# Editing a minibinder against a Listeria pyrophosphatase

The target was the probable manganese-dependent inorganic pyrophosphatase of Listeria monocytogenes serovar 1/2a.

Target sequence: MTKTLVFGHKNPDTDTICSAISYAELKKAQGADIEAVRLGELNSETAFVLDYFQVTAPRLVQTVANEVSEVALVDHNERQQSVDDIDDVTVTAVVDHHRIANFETSDPLYYRAEPVGCTTTILLKMFRENEVEVSKTVAGLMLSAIISDTLLFQSPTCTEEDKVAAQKLAQIADVDIQSYGMEMLKAGADVSKKTVAELLLDAKEFNMNDNKVEIAQINVVDVNDVLSRRAEVEALMTQNIVDKGLDLYLFVITNILTNDSVGIAIGSKTAVVEEAYGVKFVENQAPLKGVVSRKKQVVPILTDTFAK

Starting 64-residue minibinder: RSFDFRSPIFYFIWRLFQAWYEYYERRGNLSEEELKEKFREKMGHLFKSDEEFDDFFDYFMKHV

Modelled complex:
Amino acid sequence: MTKTLVFGHKNPDTDTICSAISYAELKKAQGADIEAVRLGELNSETAFVLDYFQVTAPRLVQTVANEVSEVALVDHNERQQSVDDIDDVTVTAVVDHHRIANFETSDPLYYRAEPVGCTTTILLKMFRENEVEVSKTVAGLMLSAIISDTLLFQSPTCTEEDKVAAQKLAQIADVDIQSYGMEMLKAGADVSKKTVAELLLDAKEFNMNDNKVEIAQINVVDVNDVLSRRAEVEALMTQNIVDKGLDLYLFVITNILTNDSVGIAIGSKTAVVEEAYGVKFVENQAPLKGVVSRKKQVVPILTDTFAK
Amino acid sequence: RSFDFRSPIFYFIWRLFQAWYEYYERRGNLSEEELKEKFREKMGHLFKSDEEFDDFFDYFMKHV
């Protein structure tokens, strides 16, 4: 049995990191040679969690085929969300709660898919099924993943299984769910500490007169929390243009105190934005005065402008 | 405006509103008034009063 790597998706969140660690601990207890790794920077919420439970972050990797022939996936399955060289290794296991798409294998694998709010909810059942004890530390990580994915049990994806799992994990971890959960979620709220990927996270793709347009939006109280990292933001936007074949990527940075926005636009069709709003981009940036709604003030106006 | 948009709790409630908005949008075509009542049922307890909830919901809907 060769060494295996286990990892969650690109642009990792608390579930994906904690699920990789927990899966590796389960498999090690069963005698596997396995290491949890990560495909990107930790966000501030996840960093808080790992610090709180004194857990070393998984090793950052860009590729896996240089190290192993076999991998396990947690918290994702789609090729586009996984490591870039995923096609060069054999996926032997998937544990996930997301839709299944853009995934195929040459051989049978262990595939566990359950319609629950968090991957660690599934993993807790796997620990029990294999008669492996969940340590205090691992229980804390698994609980944190559930709190994160379900937004303290209030999100539409939260199930009764998630709540039951969280109660069991909180007892093992000796953690007060409400006070710890709120402290954890607050640690993730600081825009100045978000990764660049997190700044662009709320993005939607549209077809406008056969042009591929991506529109991301973030609501802030201080636009400089985003603009101070503009070079990195533009670099990631440019990479996404190449990867997705976009004609336009527009990032709307809305100041919720003034209800004005700043737009960053990259691509071959930025002139359409200039026409639509009567602005000029200087160094990819333009004011979008009074623009606060992607659905009501950006999508319809750009769609109409592209149709001219 | 009664809600403190500068507090860290704002980002939690906004994230929660976004999650429920996407949920209902994907599953049907509720009127804004119907959506507001669904949101009150799910998240009204996060607010000090119905008036505070109404103000936040109306503000959120300006930004979708």

The site combined nonpolar patches around target Leu151, Pro156, Leu185 and Ile256 with charged residues such as Glu45 and Asp202. The binder's first helix supplied most contacts, while its third helix and tail met the target's Val292–Lys296 loop.

All structures and outcomes here were computed, and no binding was measured. Each step edited the best design so far, called the reference, and only edits that produced a new reference were carried forward.

## Step 1: Y11D + L16R + Y23R + K62N

Binder Tyr11 lay against target Ala189 and Val191, Leu16 against target Leu151, Gln154 and Ser155, and Tyr23 against target Pro156. Binder Lys62 made only glancing contacts. The variant scored far below the reference, and the model could not place it reliably. Introducing charges at largely nonpolar contacts was a likely cause.

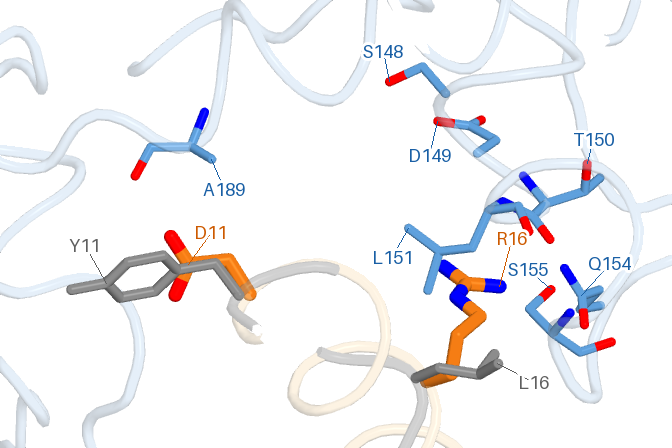
Y11D + L16R overlaid on the reference pose, with old side chains gray, new ones orange, and target residues including Leu151, Gln154 and Ala189 blue. In every panel, a dashed line is a polar contact in that particular model; the text counts only contacts that most of the models share.

## Step 2: F12M + Q18L

In the binder's first helix, Phe12 touched target Leu151 and Leu185, and Gln18 hydrogen-bonded to target Asp202. Predicted binding was essentially unchanged. Met12 met target Met182 and Leu185, while Leu18 found no steady partner. The new packing may have offset contacts lost here and elsewhere.

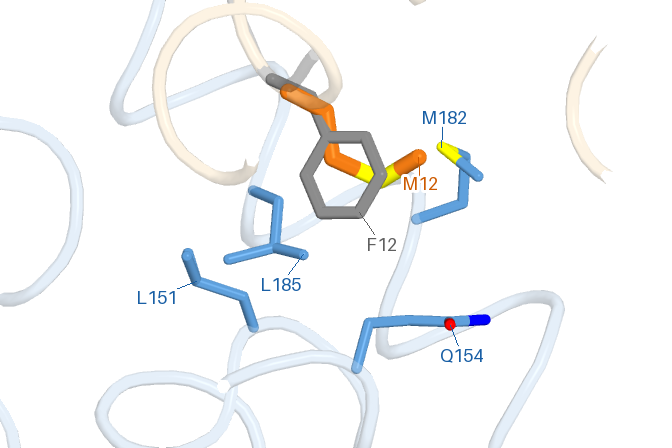
F12M beside target Leu151, Met182 and Leu185.

## Step 3: F5H + L16N + L46I + M61R

Binder Phe5 rested on target Ile256, Leu16 covered the target's Leu151 patch, and Leu46 grazed target Gln154. The binder's Met61 backbone bonded to target Lys296. These edits were predicted to impair binding severely, leaving no dependable pose. As in step 1, a polar replacement for Leu16 was one suspect.

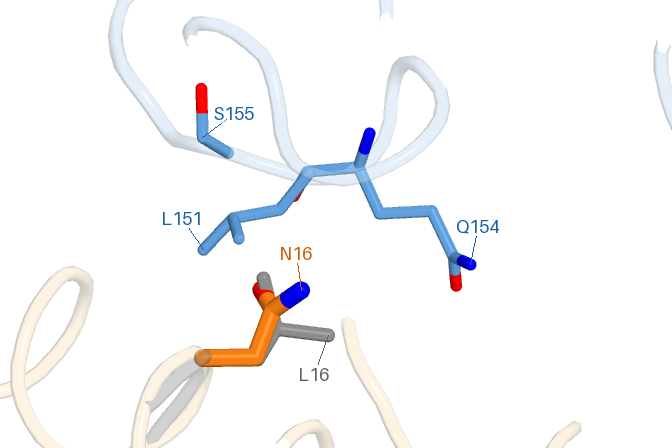
L16N overlaid on the reference pose near target Leu151, Gln154 and Ser155.

## Step 4: F12W + I13L + Q18K + V64Q

Binder Phe12 contacted target Leu151 and Leu185, Gln18 bonded to target Asp202, and Ile13 had no steady partner. The binder's terminal Val64 made backbone bonds to target Ser293 and Lys295. The modelled interaction got stronger, and this became the reference.

Trp12 spanned target Gln154, Met182 and Leu185, Lys18 formed a salt bridge with target Asp202 despite nearby Arg294, and Gln64 kept the backbone bonds. The larger ring or the charge pair may have helped, but neither was tested alone.

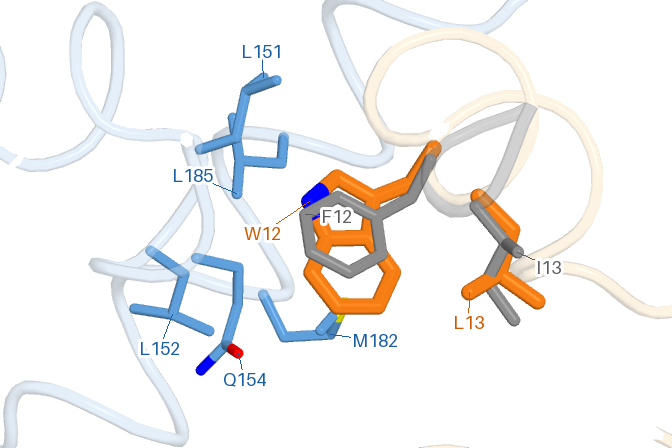
F12W + I13L with target Leu151, Gln154, Met182 and Leu185.

## Step 5: W12I + R15W + A19F + L46T

Binder Trp12 occupied the target's Met182 patch, while Arg15 paired with target Glu45 and leaned on Leu151. Binder Ala19 and Leu46 only brushed the surface. By the model, the variant was far less likely to bind, and its placement was uncertain. Shrinking one side chain while enlarging two nearby may have spoiled the helix's fit.

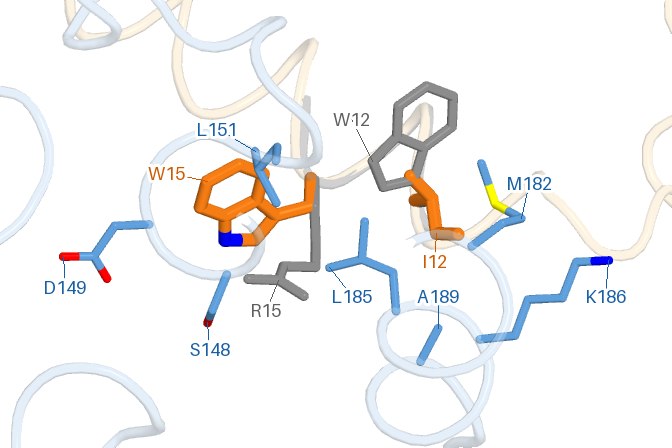
W12I + R15W overlaid on the reference pose near target Leu151, Met182 and Leu185.

## Step 6: F5I + R27Q + M43L + Y59F

Binder Phe5 and Tyr59 touched target Ile256, with the tyrosine also hydrogen-bonding to that residue's backbone and to target Asn259. Binder Arg27 and Met43 had no lasting contacts. The variant scored above the reference and replaced it.

Ile5 reached target Ile256 and Leu257, Phe59 kept its packing without the hydrogen bonds, and binder Glu32 gained a salt bridge to target Lys296. Better nonpolar fit plausibly contributed.

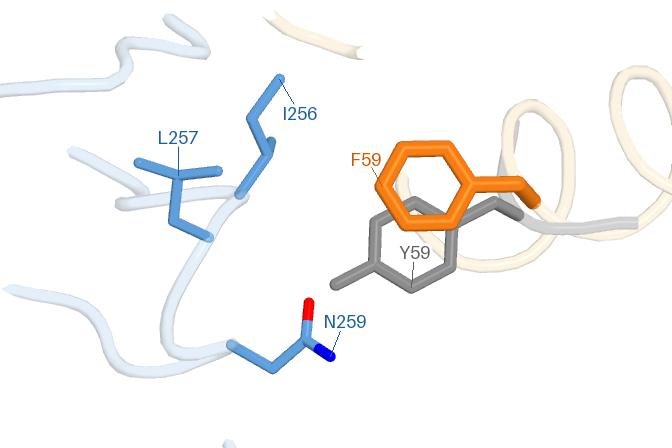
Y59F beside target Ile256, Leu257 and Asn259.

## Step 7: K18Q + K42E + H63F + Q64V

Binder Lys18 paired with target Asp202, His63 hydrogen-bonded to target Asn259, and Gln64 held the target's backbone at Arg294 and Lys295. Binder Lys42 lacked a steady partner. The result scored about level with the reference. Gln18 lost the salt bridge, Phe63 exchanged the hydrogen bond for contact with target Thr254, and Val64 still bonded through its backbone. Gains and losses may have cancelled.

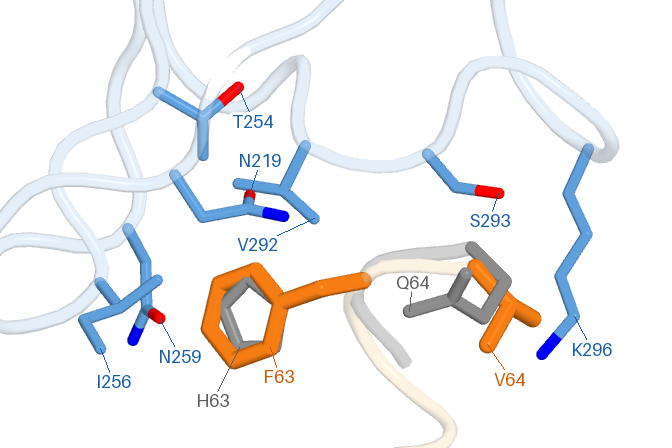
H63F + Q64V among target Thr254, Ile256, Asn259, Val292 and Ser293.

## Step 8: L43Q + K62H

Leu43, in the binder's second helix, skimmed target Gln154, and Lys62, in its third, lay against target Val292. The pair was predicted to impair binding. His62 retained its contact, but Gln43 had no steady one, and binder His45 lost its hydrogen bond to target Gln154. Perhaps the leucine had helped position the second helix.

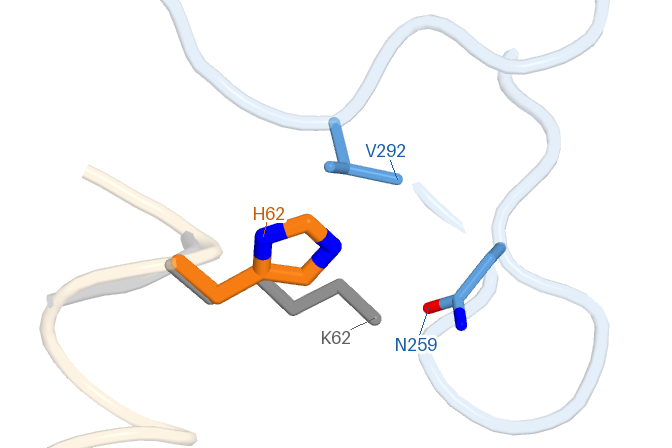
K62H near target Asn259 and Val292.

## Step 9: Y11K + R15L + W20H + L46V

Binder Tyr11 contacted target Gly188 and Ala189, Arg15 paired with target Glu45, and Trp20 lay along target Gln154–Pro156. Binder Leu46 grazed target Gln154. The modelled interaction got much weaker. Leu15 lost the salt bridge, Lys11 lost target Gly188, and His20 lost target Ser155, while Val46 remained marginal. Several losses along the first helix probably added up.

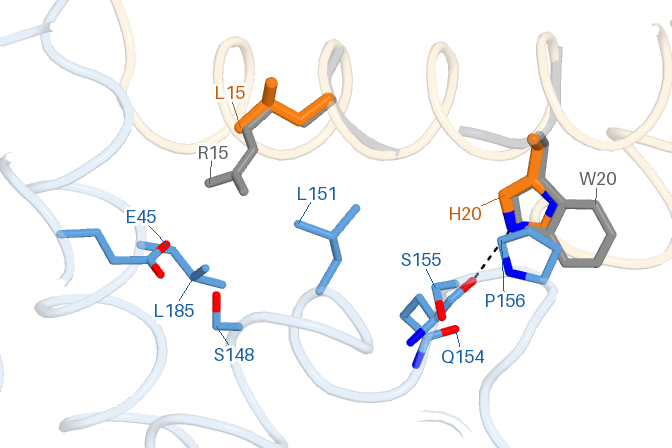
W20H + R15L with target Glu45, Leu151, Gln154 and Pro156.

## Step 10: E25D + L46F + K62I + Q64Y

Binder Glu25 paired with target Lys204, Leu46 brushed target Gln154, and binder Lys62 and Gln64 held the target's Val292–Lys295 stretch. This variant was predicted to bind worse. Phe46 gained packing, but the shorter Asp25 lost the salt bridge, Ile62 made little contact, and Tyr64's backbone bonding shifted to target Ser293. A looser hold on that side could explain the decline.

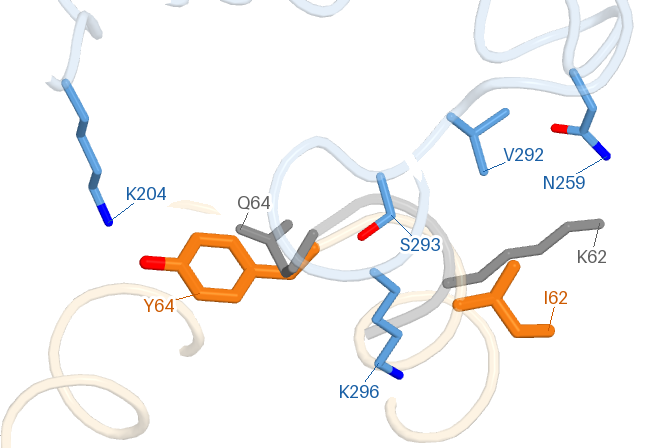
Q64Y + K62I beside target Val292, Ser293 and Lys296.

## Step 11: I9E + R15K

Binder Ile9 scarcely reached target Met182, while Arg15 engaged target Glu45 and Leu151. The modelled interaction stayed about the same. Glu9 had no steady contact, and Lys15 kept the packing but lost the salt bridge, suggesting that this charge pair was dispensable.

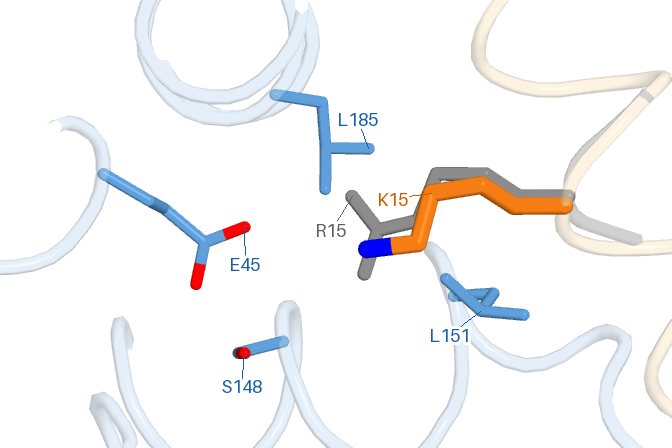
R15K near target Glu45 and Leu151.

## Step 12: Y11F + F17M

Binder Tyr11 touched target Gly188 and Ala189, hydrogen-bonding to the glycine's backbone, while binder Phe17 made no steady contact. The edits were predicted to improve binding and gave a new reference.

Phe11 settled against target Met182, Leu185, Lys186 and Ala189. Dropping the hydroxyl probably suited this largely nonpolar helix face. Met17 stayed off the interface, though an indirect contribution was possible.

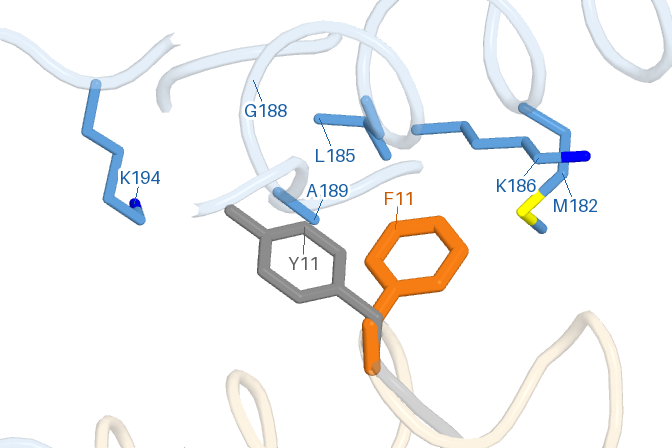
Y11F with target Met182, Leu185, Lys186 and Ala189.

## Step 13: F11Y + A19L + L43A + K62E

Binder Phe11 sat on the target's Met182–Ala189 helix and Lys62 on target Val292, while binder Ala19 and Leu43 made only light contact. The variant scored far below the reference. Tyr11 kept only target Ala189 from that patch and bonded to Lys194, Leu19 reached target Leu151, and binder Ala43 and Glu62 contributed little. This fitted a preference for phenylalanine at position 11, although the other edits could share the blame.

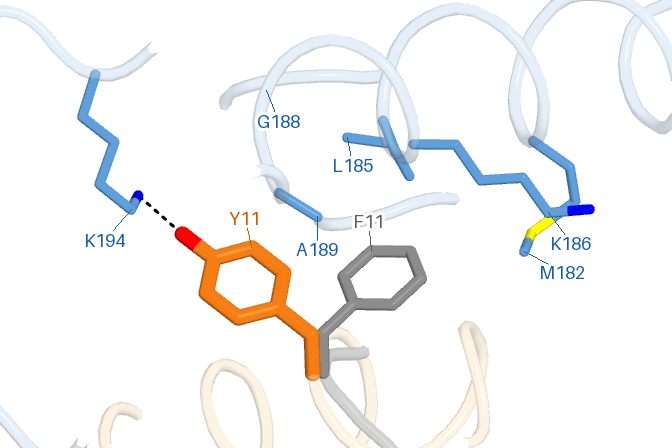
F11Y with target Met182, Leu185, Ala189 and Lys194.

## Step 14: R6Y + L16M

Arg6, in the binder's opening loop, grazed target Leu257, and Leu16 touched target Leu151 and Gln154. Binding became less likely, by the model. Tyr6 packed against target Leu257, but Met16 lost target Leu151. Leucine's branched shape may have mattered as well as its nonpolar character.

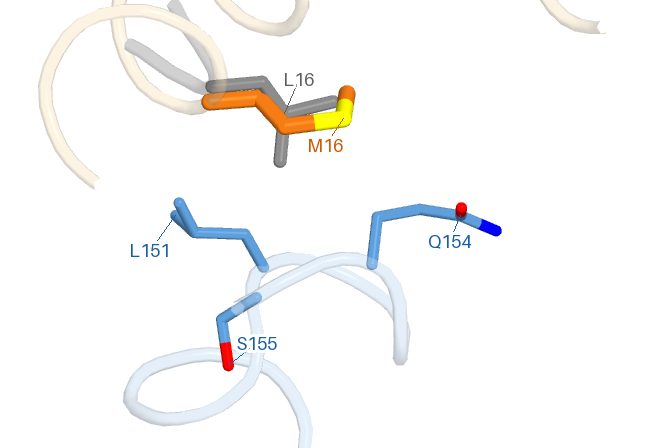
L16M beside target Leu151, Gln154 and Ser155.

## Step 15: F10K + L16R + A19M + W20F

Binder Phe10 rested on target Ile256. Binder Leu16, Trp20 and, more lightly, Ala19 met the target's Leu151–Pro156 loop. The variant was predicted to bind far worse, and no reliable arrangement emerged. Likely causes included charges at nonpolar contacts and removal of the tryptophan's hydrogen-bond donor.

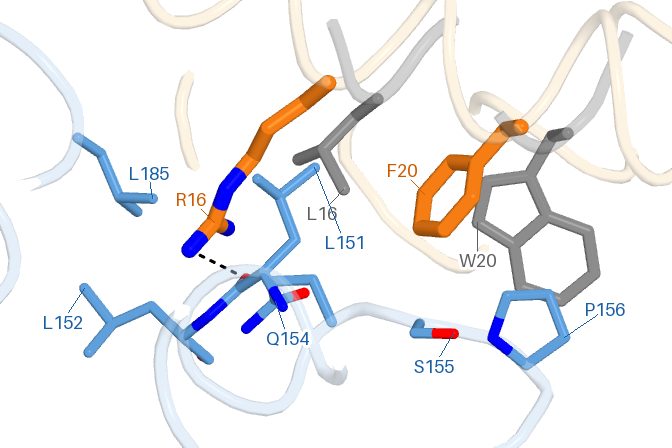
W20F + L16R overlaid on the reference pose near target Leu151, Gln154 and Pro156.

## Step 16: F10W + F11W + W12M + E32S

Binder Phe10 touched target Ile256, binder Phe11 and Trp12 shared the target's Met182 patch, and Glu32 paired with target Lys296. The modelled interaction weakened sharply. Trp11 moved to target Asn219, Val220 and Ile256, Met12 touched target Met182 and Leu185, and binder Trp10 and Ser32 had no steady partners. The adjacent tryptophans may have been too bulky for the earlier fit.

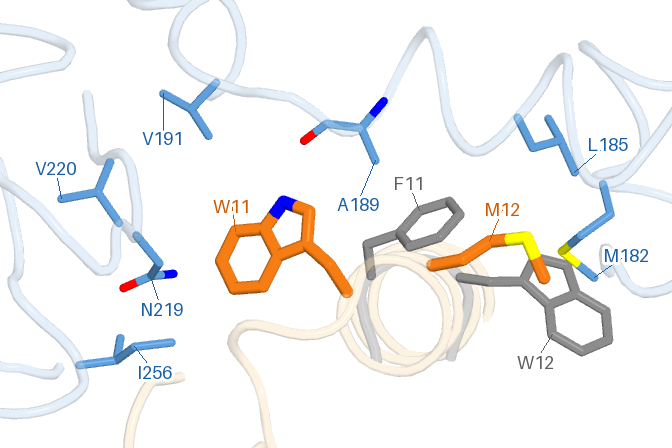
F11W + W12M among target Met182, Leu185, Asn219 and Ile256.

## The final design

The best design came from step 12 and scored far above the start. It combined F12W + I13L + Q18K + V64Q, F5I + R27Q + M43L + Y59F, and Y11F + F17M.

Final sequence: RSFDIRSPIFFWLWRLMKAWYEYYERQGNLSEEELKEKFREKLGHLFKSDEEFDDFFDFFMKHQ

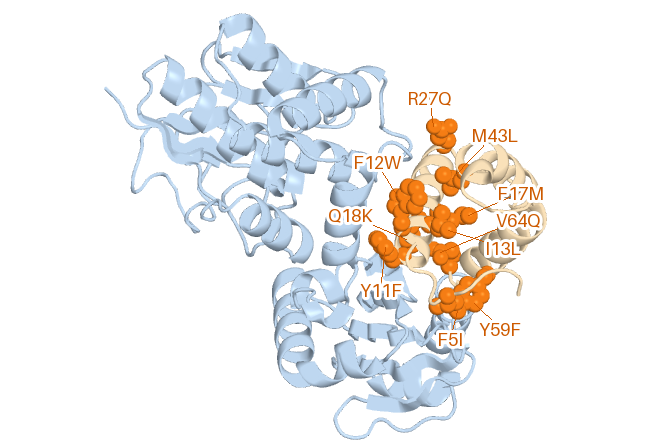
The final complex, with the target pale blue, the binder pale orange and side chains that differ from the start as orange spheres.

## What this target wants from a binder

The predictions favored a largely nonpolar face on the binder's first helix: Phe11 against the target's Met182–Ala189 helix, Trp12 between target Met182 and the Leu151 loop, Leu16 on target Leu151, and Trp20 covering target Pro156 while bonding to the Gln154 backbone. Nonpolar binder Ile5, Phe10 and Phe59 surrounded target Ile256. Because edits came in groups, these individual preferences remain inferences.

Near the binder's tail, the best design kept Lys62 against target Val292, while either valine or glutamine at position 64 supplied backbone bonds. Binder Arg15, Lys18, Glu25 and Glu32 met opposite charges, though several of these salt bridges could be lost with little predicted effect.

The model disfavored variants that put charges at binder positions 10 or 11, replaced Leu16 or Trp20, or crowded positions 10, 11, 15 or 19 with larger side chains.